Reading a minibinder interface on a cysteine desulfurase

The target is a cysteine desulfurase from Lactobacillales, possibly a single domain of it: MAFTQTATLKNSNHVYRVSPTVKGYTLRDNGFVETKAGNFQLIRSLDDLVVGHRGLKLKVSVDKAMKQLKISTTTKDGLQTVQLYGNEKNAYAIEKLEFILEGLVERGVLEEV

The starting design is an 84-residue minibinder with two helices: HNLSPGERAREEARRQREQRRRLATSNILDIIEDTQEIPALQRLIALLERQGASGAALQAARNALARTRKDLRDDIIDLEYNLQ

Structure prediction before any mutation:
């Protein structure tokens, strides 16, 4: 999966881009870690504390220039990409993912298009 | 509950090693995906060239291949670092 200017998860109707006002400290304040190659990465659990034990994770990557992004969801071990939308069993994970992404929009990391 | 400076340093080192292992797992997934995507994009480009597809479609496919190759290089750099 390559960096693109906009990102959407398969079967989602939400489209995101990097906020044009983002700064490096904004990414770090929101849990992004700078990688050795100079990009930024956030990995968050999508576990439902009440029901969930599936270990699904959200991964958001932002490129070095803070212009492009990738968004994906993975299994607990991180070795397989999962299609989250379109499966009723993922309802809790979808809700948590959207809460996290909406928070990133509110905090000036992402912009919903 | 009052850790000495030496105990704090060891605890932090453990946290950093664990974080690097998690990041290495993410790098491995990215490398696997890029390794699968590159030949698929190469086949798509060959098909588009053979069919005389529009310049826009062909350029979009070539741009995707270039981005994926860069992503693979970045992922390999990150993996090598995270395995140290």
């Amino acid at each position: 999966m390559a960096f693109t200017q906009t990102a959407t998860l398969k079967n989602s109707n939400h489209v995101y881009r990097v906020s044009p006002t983002v700064k490096g400290y904004t990414l770090r304040d929101n849990g992004f870690v700078e990688t050795k190659a100079g990009n930024f990465q956030l990995i968050r659990s999508l576990d439902d504390l009440v029901v969930g034990h599936r270990g699904l994770k959200l991964k958001v990557s932002v490129d070095k220039a803070m212009k492009q992004l990738k968004i994906s969801t993975t299994t607990k071990d991180g070795l397989q990409t999962v299609q989250l939308y379109g499966n009723e069993k993922n309802a809790y994970a979808i809700e948590k993912l959207e809460f996290i992404l909406e928070g990133l929009v509110e905090r000036g990391v992402l912009e919903e298009v | 509950h009052n850790l000495s400076p030496g105990e704090r340093a060891r605890e932090e080192a453990r946290r950093q090693r664990e974080q690097r292992r998690r990041l290495a797992t993410s790098n491995i997934l990215d490398i696997i995906e890029d390794t699968q995507e590159i030949p698929a994009l190469q086949r798509l480009i060959a098909l588009l060239e053979r069919q005389g597809a529009s310049g826009a479609a062909l350029q979009a496919a070539r741009n995707a291949l270039a981005r994926t190759r860069k992503d693979l290089r970045d992922d390999i750099i990150d993996l090598e670092y995270n395995l140290q």

The site combines strands and loops of the target. The strands supply the basic Lys57, Lys59 and Lys70, the polar Thr35, Asn39 and Gln41, and the hydrophobic Ile43. The loop residues run from Met1 to Phe3, through Lys36 and Ala37, and from Asp77 to Thr81.

All structures and outcomes here are computed predictions, and none has been tested by experiment. Each candidate is made from the reference, meaning the best design so far, and compared with it. The first reference is the starting design, which the prediction cannot place reliably on the target.

Candidate 1 carries D78L, in helix 2, and the modelled interface deteriorates. A carboxylate gives way to a hydrophobic side chain, but neither design has a dependable placement, so no contact can explain the result.

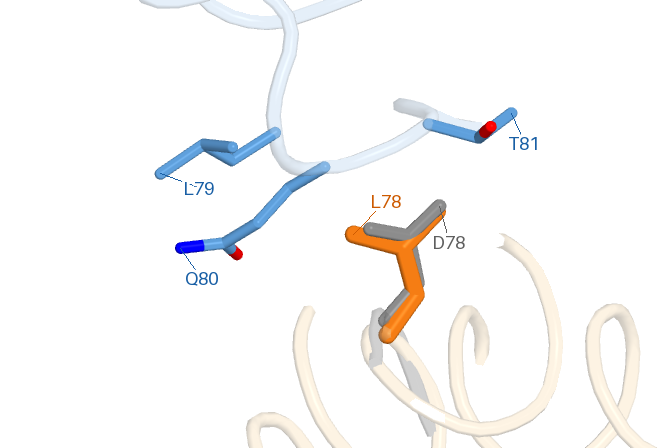
D78L is shown near target Leu79, Gln80 and Thr81, with the old binder laid onto the new pose, the old side chain gray, the new one orange and target residues blue. Here and below, any dashes link polar atoms that lie close in one sampled model; the text goes by what most predictions agree on, which may be fewer bonds.

Candidate 2, Q16R in helix 1, leaves the prediction essentially unchanged. The binder's position remains uncertain with the added positive charge, and the starting design stays the reference.

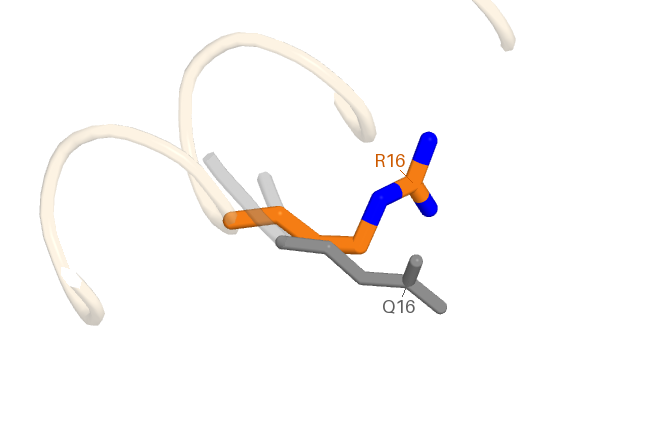
Q16R is shown with no target residue close enough to draw.

Candidate 3 makes R67A in helix 2 and gives a large predicted gain. The binder now takes a well-defined position, in which Ala67 only grazes target Ala2. So light a contact is unlikely to account for the gain. More plausibly, the long, positive arginine obstructs docking through its bulk or its charge. R67A is carried forward in the new reference.

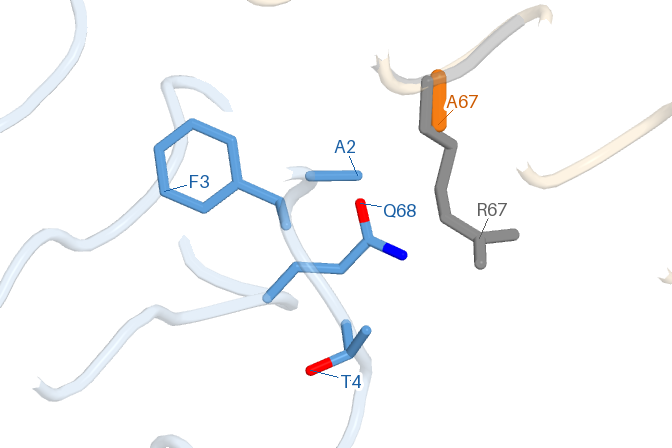
R67A is shown with target Ala2, Phe3, Thr4 and Gln68.

Candidate 4 introduces D78T, and the modelled interface deteriorates sharply. In the reference, binder Asp78 hydrogen-bonds to the backbone of target Lys36 and Ala37. With threonine, the binder no longer docks reliably. A carboxylate is a good acceptor for backbone NH groups, and a neutral, beta-branched side chain probably cannot stand in for it.

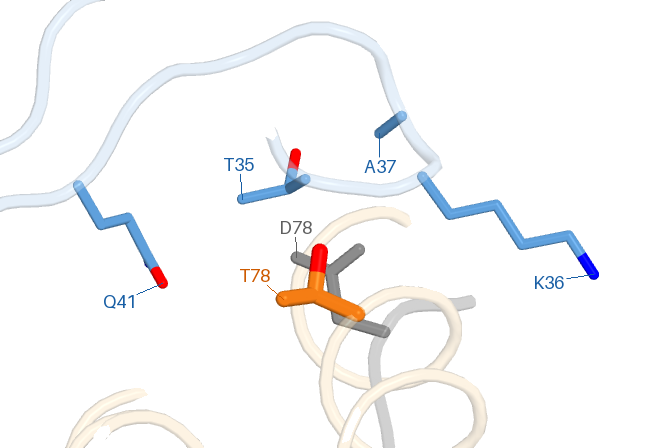
D78T is shown with target Thr35, Lys36, Ala37 and Gln41.

Candidate 5, D78Q, brings a large predicted loss. The binder's placement becomes uncertain, and the bonds to the target's Lys36 loop can no longer be traced. Glutamine can accept hydrogen bonds, but it is uncharged and longer than aspartate, which suggests that polarity alone is not enough.

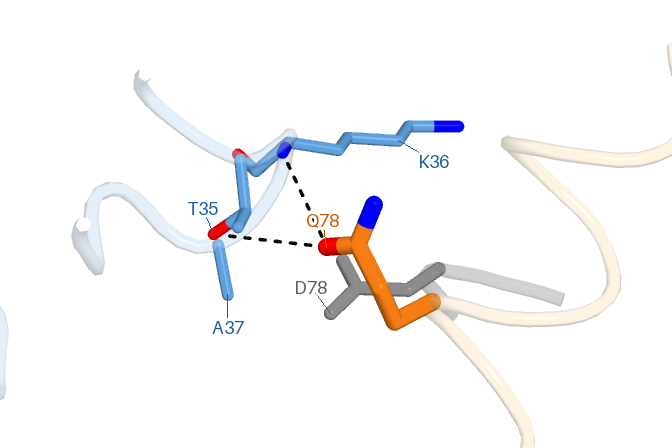
D78Q is shown with target Thr35, Lys36 and Ala37.

With D71Y in helix 2, candidate 6 suffers a steep predicted loss. Binder Asp71 forms a salt bridge with target Lys70, whereas the tyrosine variant finds no settled position. The missing charge, the bulky ring or both may be responsible.

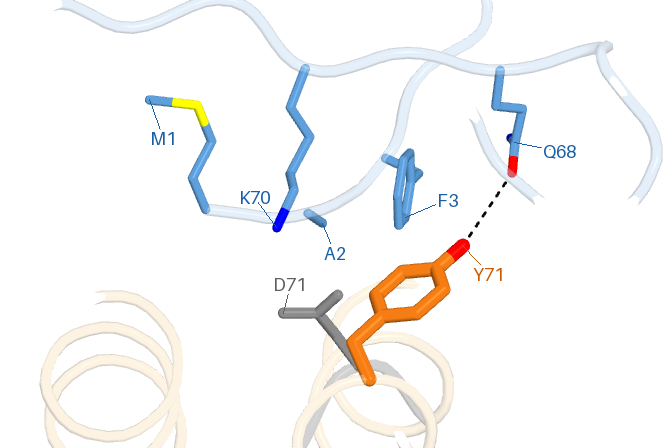
D71Y is shown with target Met1, Ala2, Phe3, Gln68 and Lys70.

Candidate 7 carries D78V, and the modelled interface deteriorates severely. Valine's side chain cannot reproduce the aspartate's hydrogen bonds to the target backbone, a likely reason why reliable docking disappears.

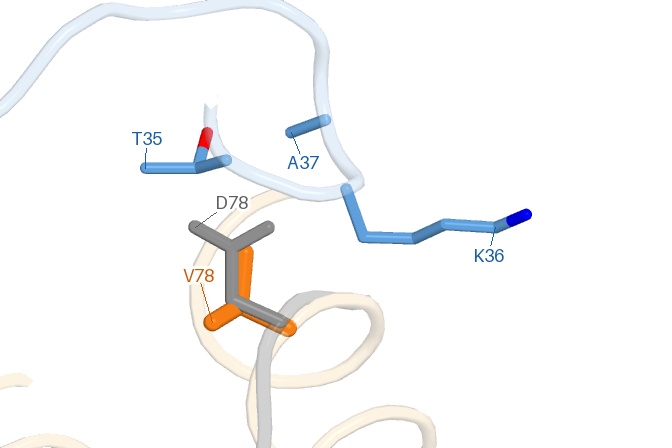
D78V is shown with target Thr35, Lys36 and Ala37, with the variant laid onto the earlier design's pose.

Candidate 8 makes D34L in helix 1, for a predicted loss. Binder Asp34 hydrogen-bonds to the backbone of target Met1, while leucine simply rests against that residue. Elsewhere, binder Asp71 gains packing against target Ala2 and Phe3 and a hydrogen bond to the Phe3 backbone. These additions apparently fail to make up for the aspartate: new contacts need not mean a better interface.

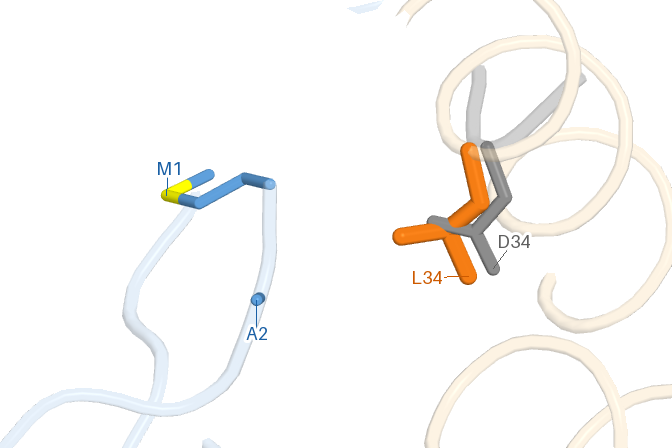
D34L is shown with target Met1 and Ala2.

In candidate 9, E37Q in helix 1, the modelled interface holds steady. Glutamate and glutamine both hydrogen-bond to the backbone of target Met1, so this contact does not seem to need a charge. The reference keeps Glu37.

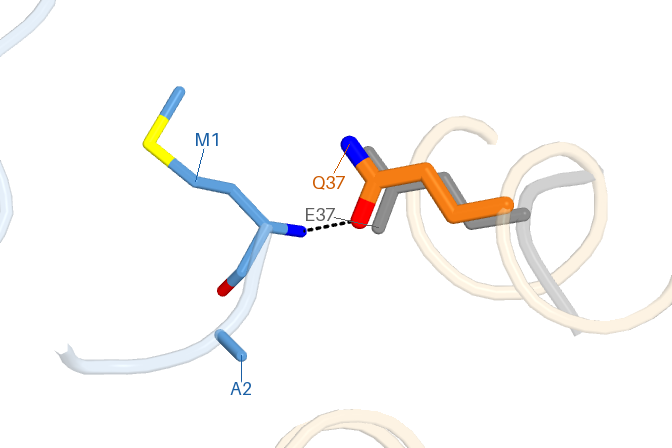
E37Q is shown with target Met1 and Ala2.

Candidate 10 has L29I in helix 1, and the result is a predicted loss. Binder Leu29 lies against target Leu79 and Gln80. Isoleucine keeps those neighbours and also reaches Gly78, so the contacts do not explain the loss. Branching closer to the backbone may fit less well or favor the helix less.

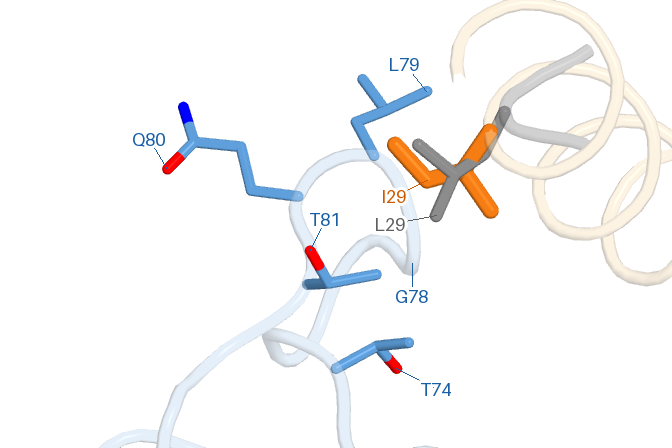
L29I is shown with target Thr74, Gly78, Leu79, Gln80 and Thr81.

Candidate 11, L47A in helix 1, makes no appreciable difference to the prediction. Neither side chain keeps a consistent contact with the target, which probably explains why the truncation is tolerated. It is not retained.

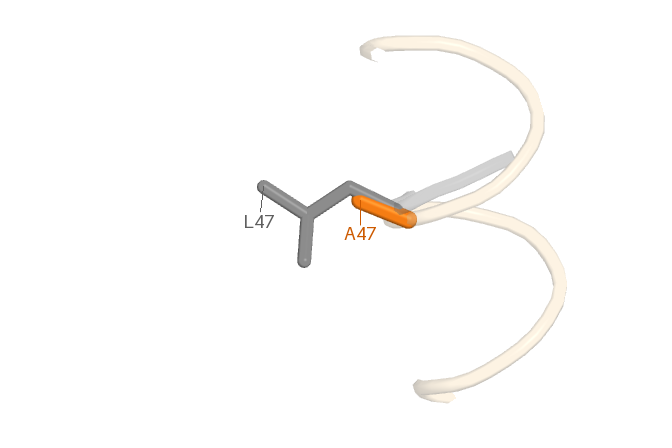
L47A is shown with no target residue near enough to draw.

Candidate 12 carries I45V, also in helix 1, and is predicted to be level with the reference. The mutation trims a hydrophobic side chain that has no lasting target contact before or after, and it is left behind.

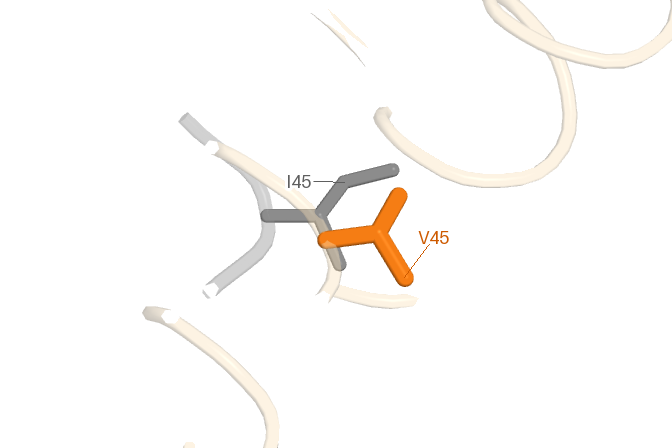
I45V is shown without target residues, as none lies close enough.

Candidate 13 introduces D78N, and the modelled interface deteriorates. Asparagine has nearly the shape of aspartate and preserves the hydrogen bonds to the backbone of target Lys36 and Ala37. The loss is milder than with threonine, glutamine or valine on the same reference. A reasonable inference is that shape keeps the binder docked, while the negative charge adds something further.

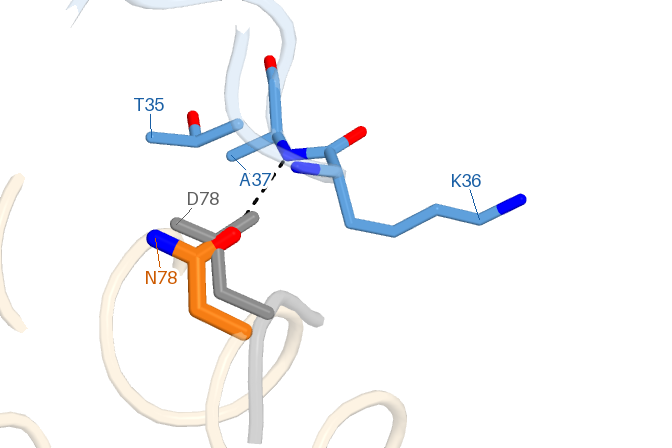
D78N is shown with target Thr35, Lys36 and Ala37.

T25W, in helix 1, gives candidate 14 a predicted loss. Binder Thr25 nestles against target Gly78 and Leu79, but tryptophan touches only Leu79. The large ring presumably cannot follow this loop as closely as the small side chain does.

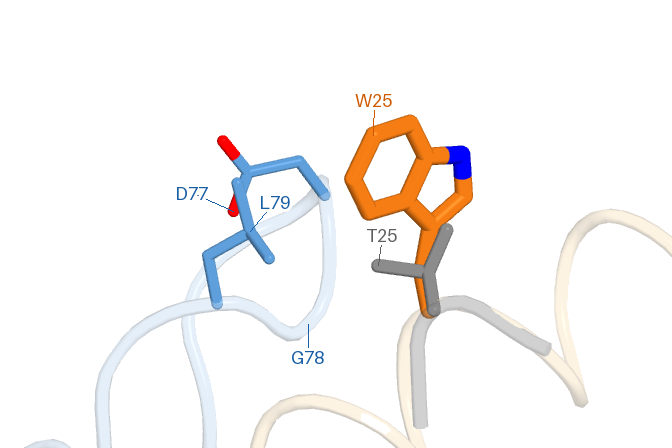
T25W is shown with target Asp77, Gly78 and Leu79.

Candidate 15 makes E33R in helix 1, with little predicted change. Binder Glu33 hydrogen-bonds to target Thr81, whereas arginine lies against Met1 and Thr81. Packing may compensate for the lost bond, even with the charge reversed. The reference keeps Glu33.

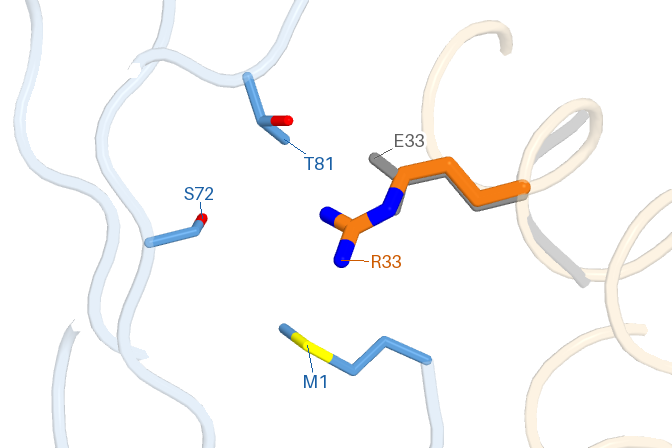
E33R is shown with target Met1, Ser72 and Thr81.

Candidate 16, A9R in helix 1, leaves the modelled interface much as it is. Neither residue engages the target consistently, and the reference still carries only R67A.

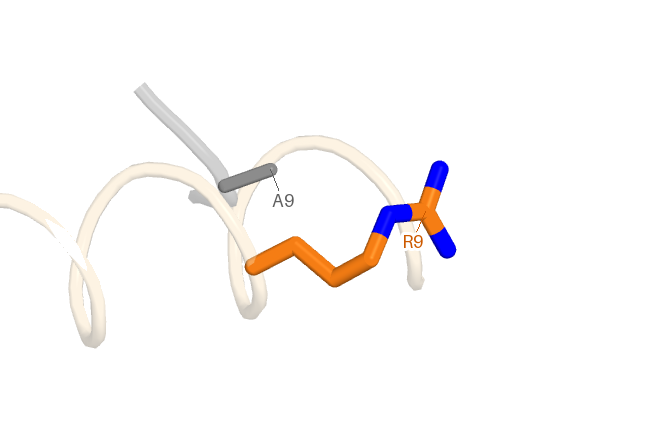
A9R is shown with no target residue within drawing distance.

Candidate 17 adds R22E in helix 1, and the modelled interface improves greatly. Binder Arg22 holds a positive charge close to target Lys57. Glutamate instead forms a salt bridge with that lysine and packs against target Ile43, while binder Ser26 gains a hydrogen bond to target Gln41. Turning repulsion into attraction is the likely main cause. The reference becomes R22E/R67A.

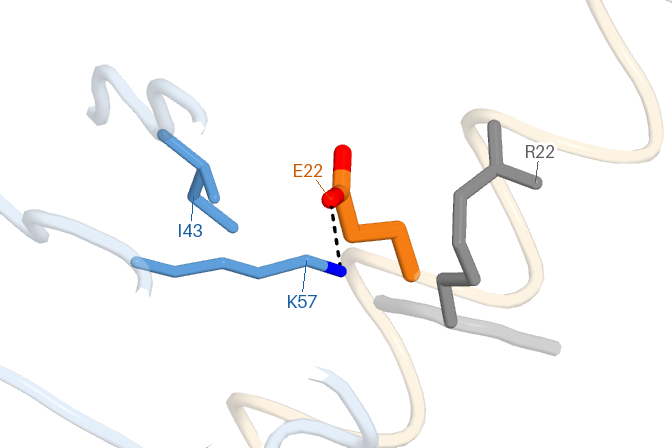
R22E is shown with target Ile43 and Lys57.

Candidate 18 adds D75N in helix 2 and yields a predicted gain. Binder Asp75 has no persistent target contact, and asparagine only brushes target Lys70. Elsewhere, binder Asp30 gains a salt bridge with Lys70, and the bond from Ser26 to target Gln41 disappears. Removing a charge from an acidic stretch of the binder may let the remaining carboxylates pair more favorably. The reference becomes R22E/R67A/D75N.

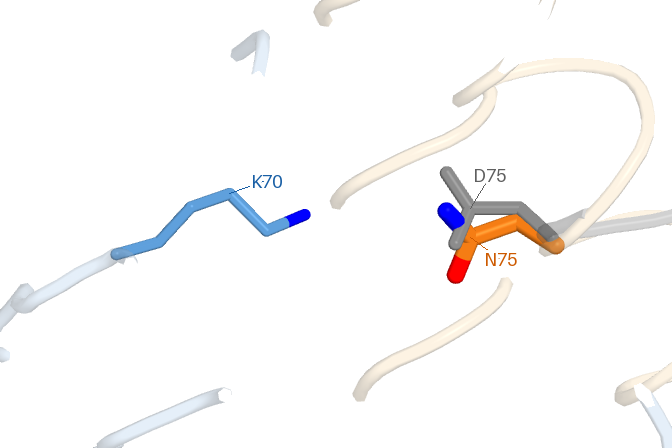
D75N is shown with target Lys70.

Candidate 19 makes N75S, and the prediction stays about the same. Serine gives up the light touch on target Lys70. Binder Ile77 gains packing against target Ala37, while binder Asp78 loses a hydrogen bond to target Thr35. Since serine does about as well as asparagine, the benefit at position 75 probably comes from removing the aspartate's charge. Asn75 stays.

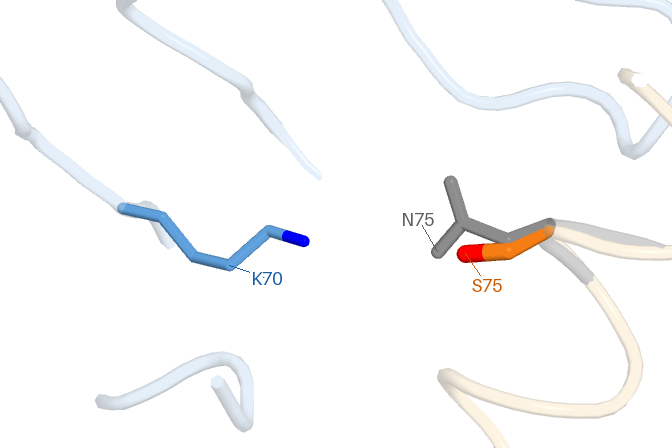
N75S is shown with target Lys70.

The best design of the series is candidate 18, R22E/R67A/D75N, with a confidently modelled interface and a large predicted gain over the start: HNLSPGERAREEARRQREQRRELATSNILDIIEDTQEIPALQRLIALLERQGASGAALQAARNALAATRKDLRDNIIDLEYNLQ

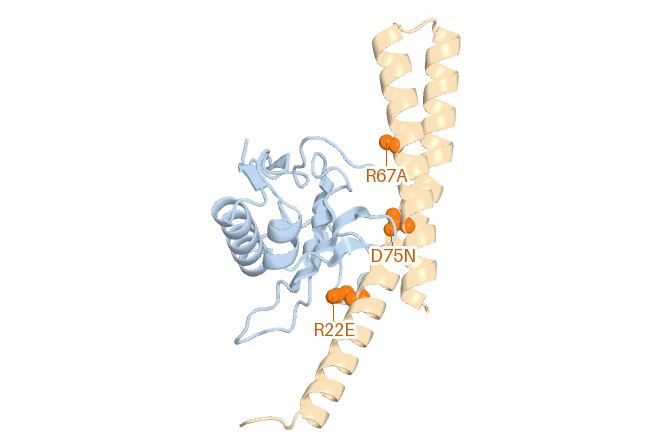
The final complex is shown with the target pale blue, the binder pale orange and the side chains changed by R22E/R67A/D75N as orange spheres.

The predictions favor a binder that meets the target's strand lysines with well-placed acids. Binder Glu22 pairs with target Lys57, Asp30 with Lys59 and Lys70, and Asp71 with Lys70, although Asp30 is never varied. At the backbone of target Lys36 and Ala37, they favor aspartate at binder position 78 over every alternative tried, even asparagine. Binder Asp74, Ile77 and Tyr81 pack around the same loop, while Leu23 meets target Gln41 and Ser26 bonds to target Lys59, all untested by mutation.

Against the target's Leu79 loop, the predictions prefer the binder's small Thr25 to tryptophan and its Leu29 to isoleucine. At the backbone of target Met1, they favor hydrogen-bonding side chains on the binder: aspartate at 34, and glutamate or glutamine at 37. Binder position 67 does better with alanine and position 75 with a small, neutral, polar residue, while positions 9, 33, 45 and 47 tolerate the mutations tried. The main things to avoid are arginine at 22 or 67, a bulky neutral ring in place of Asp71, and the loss of Asp78.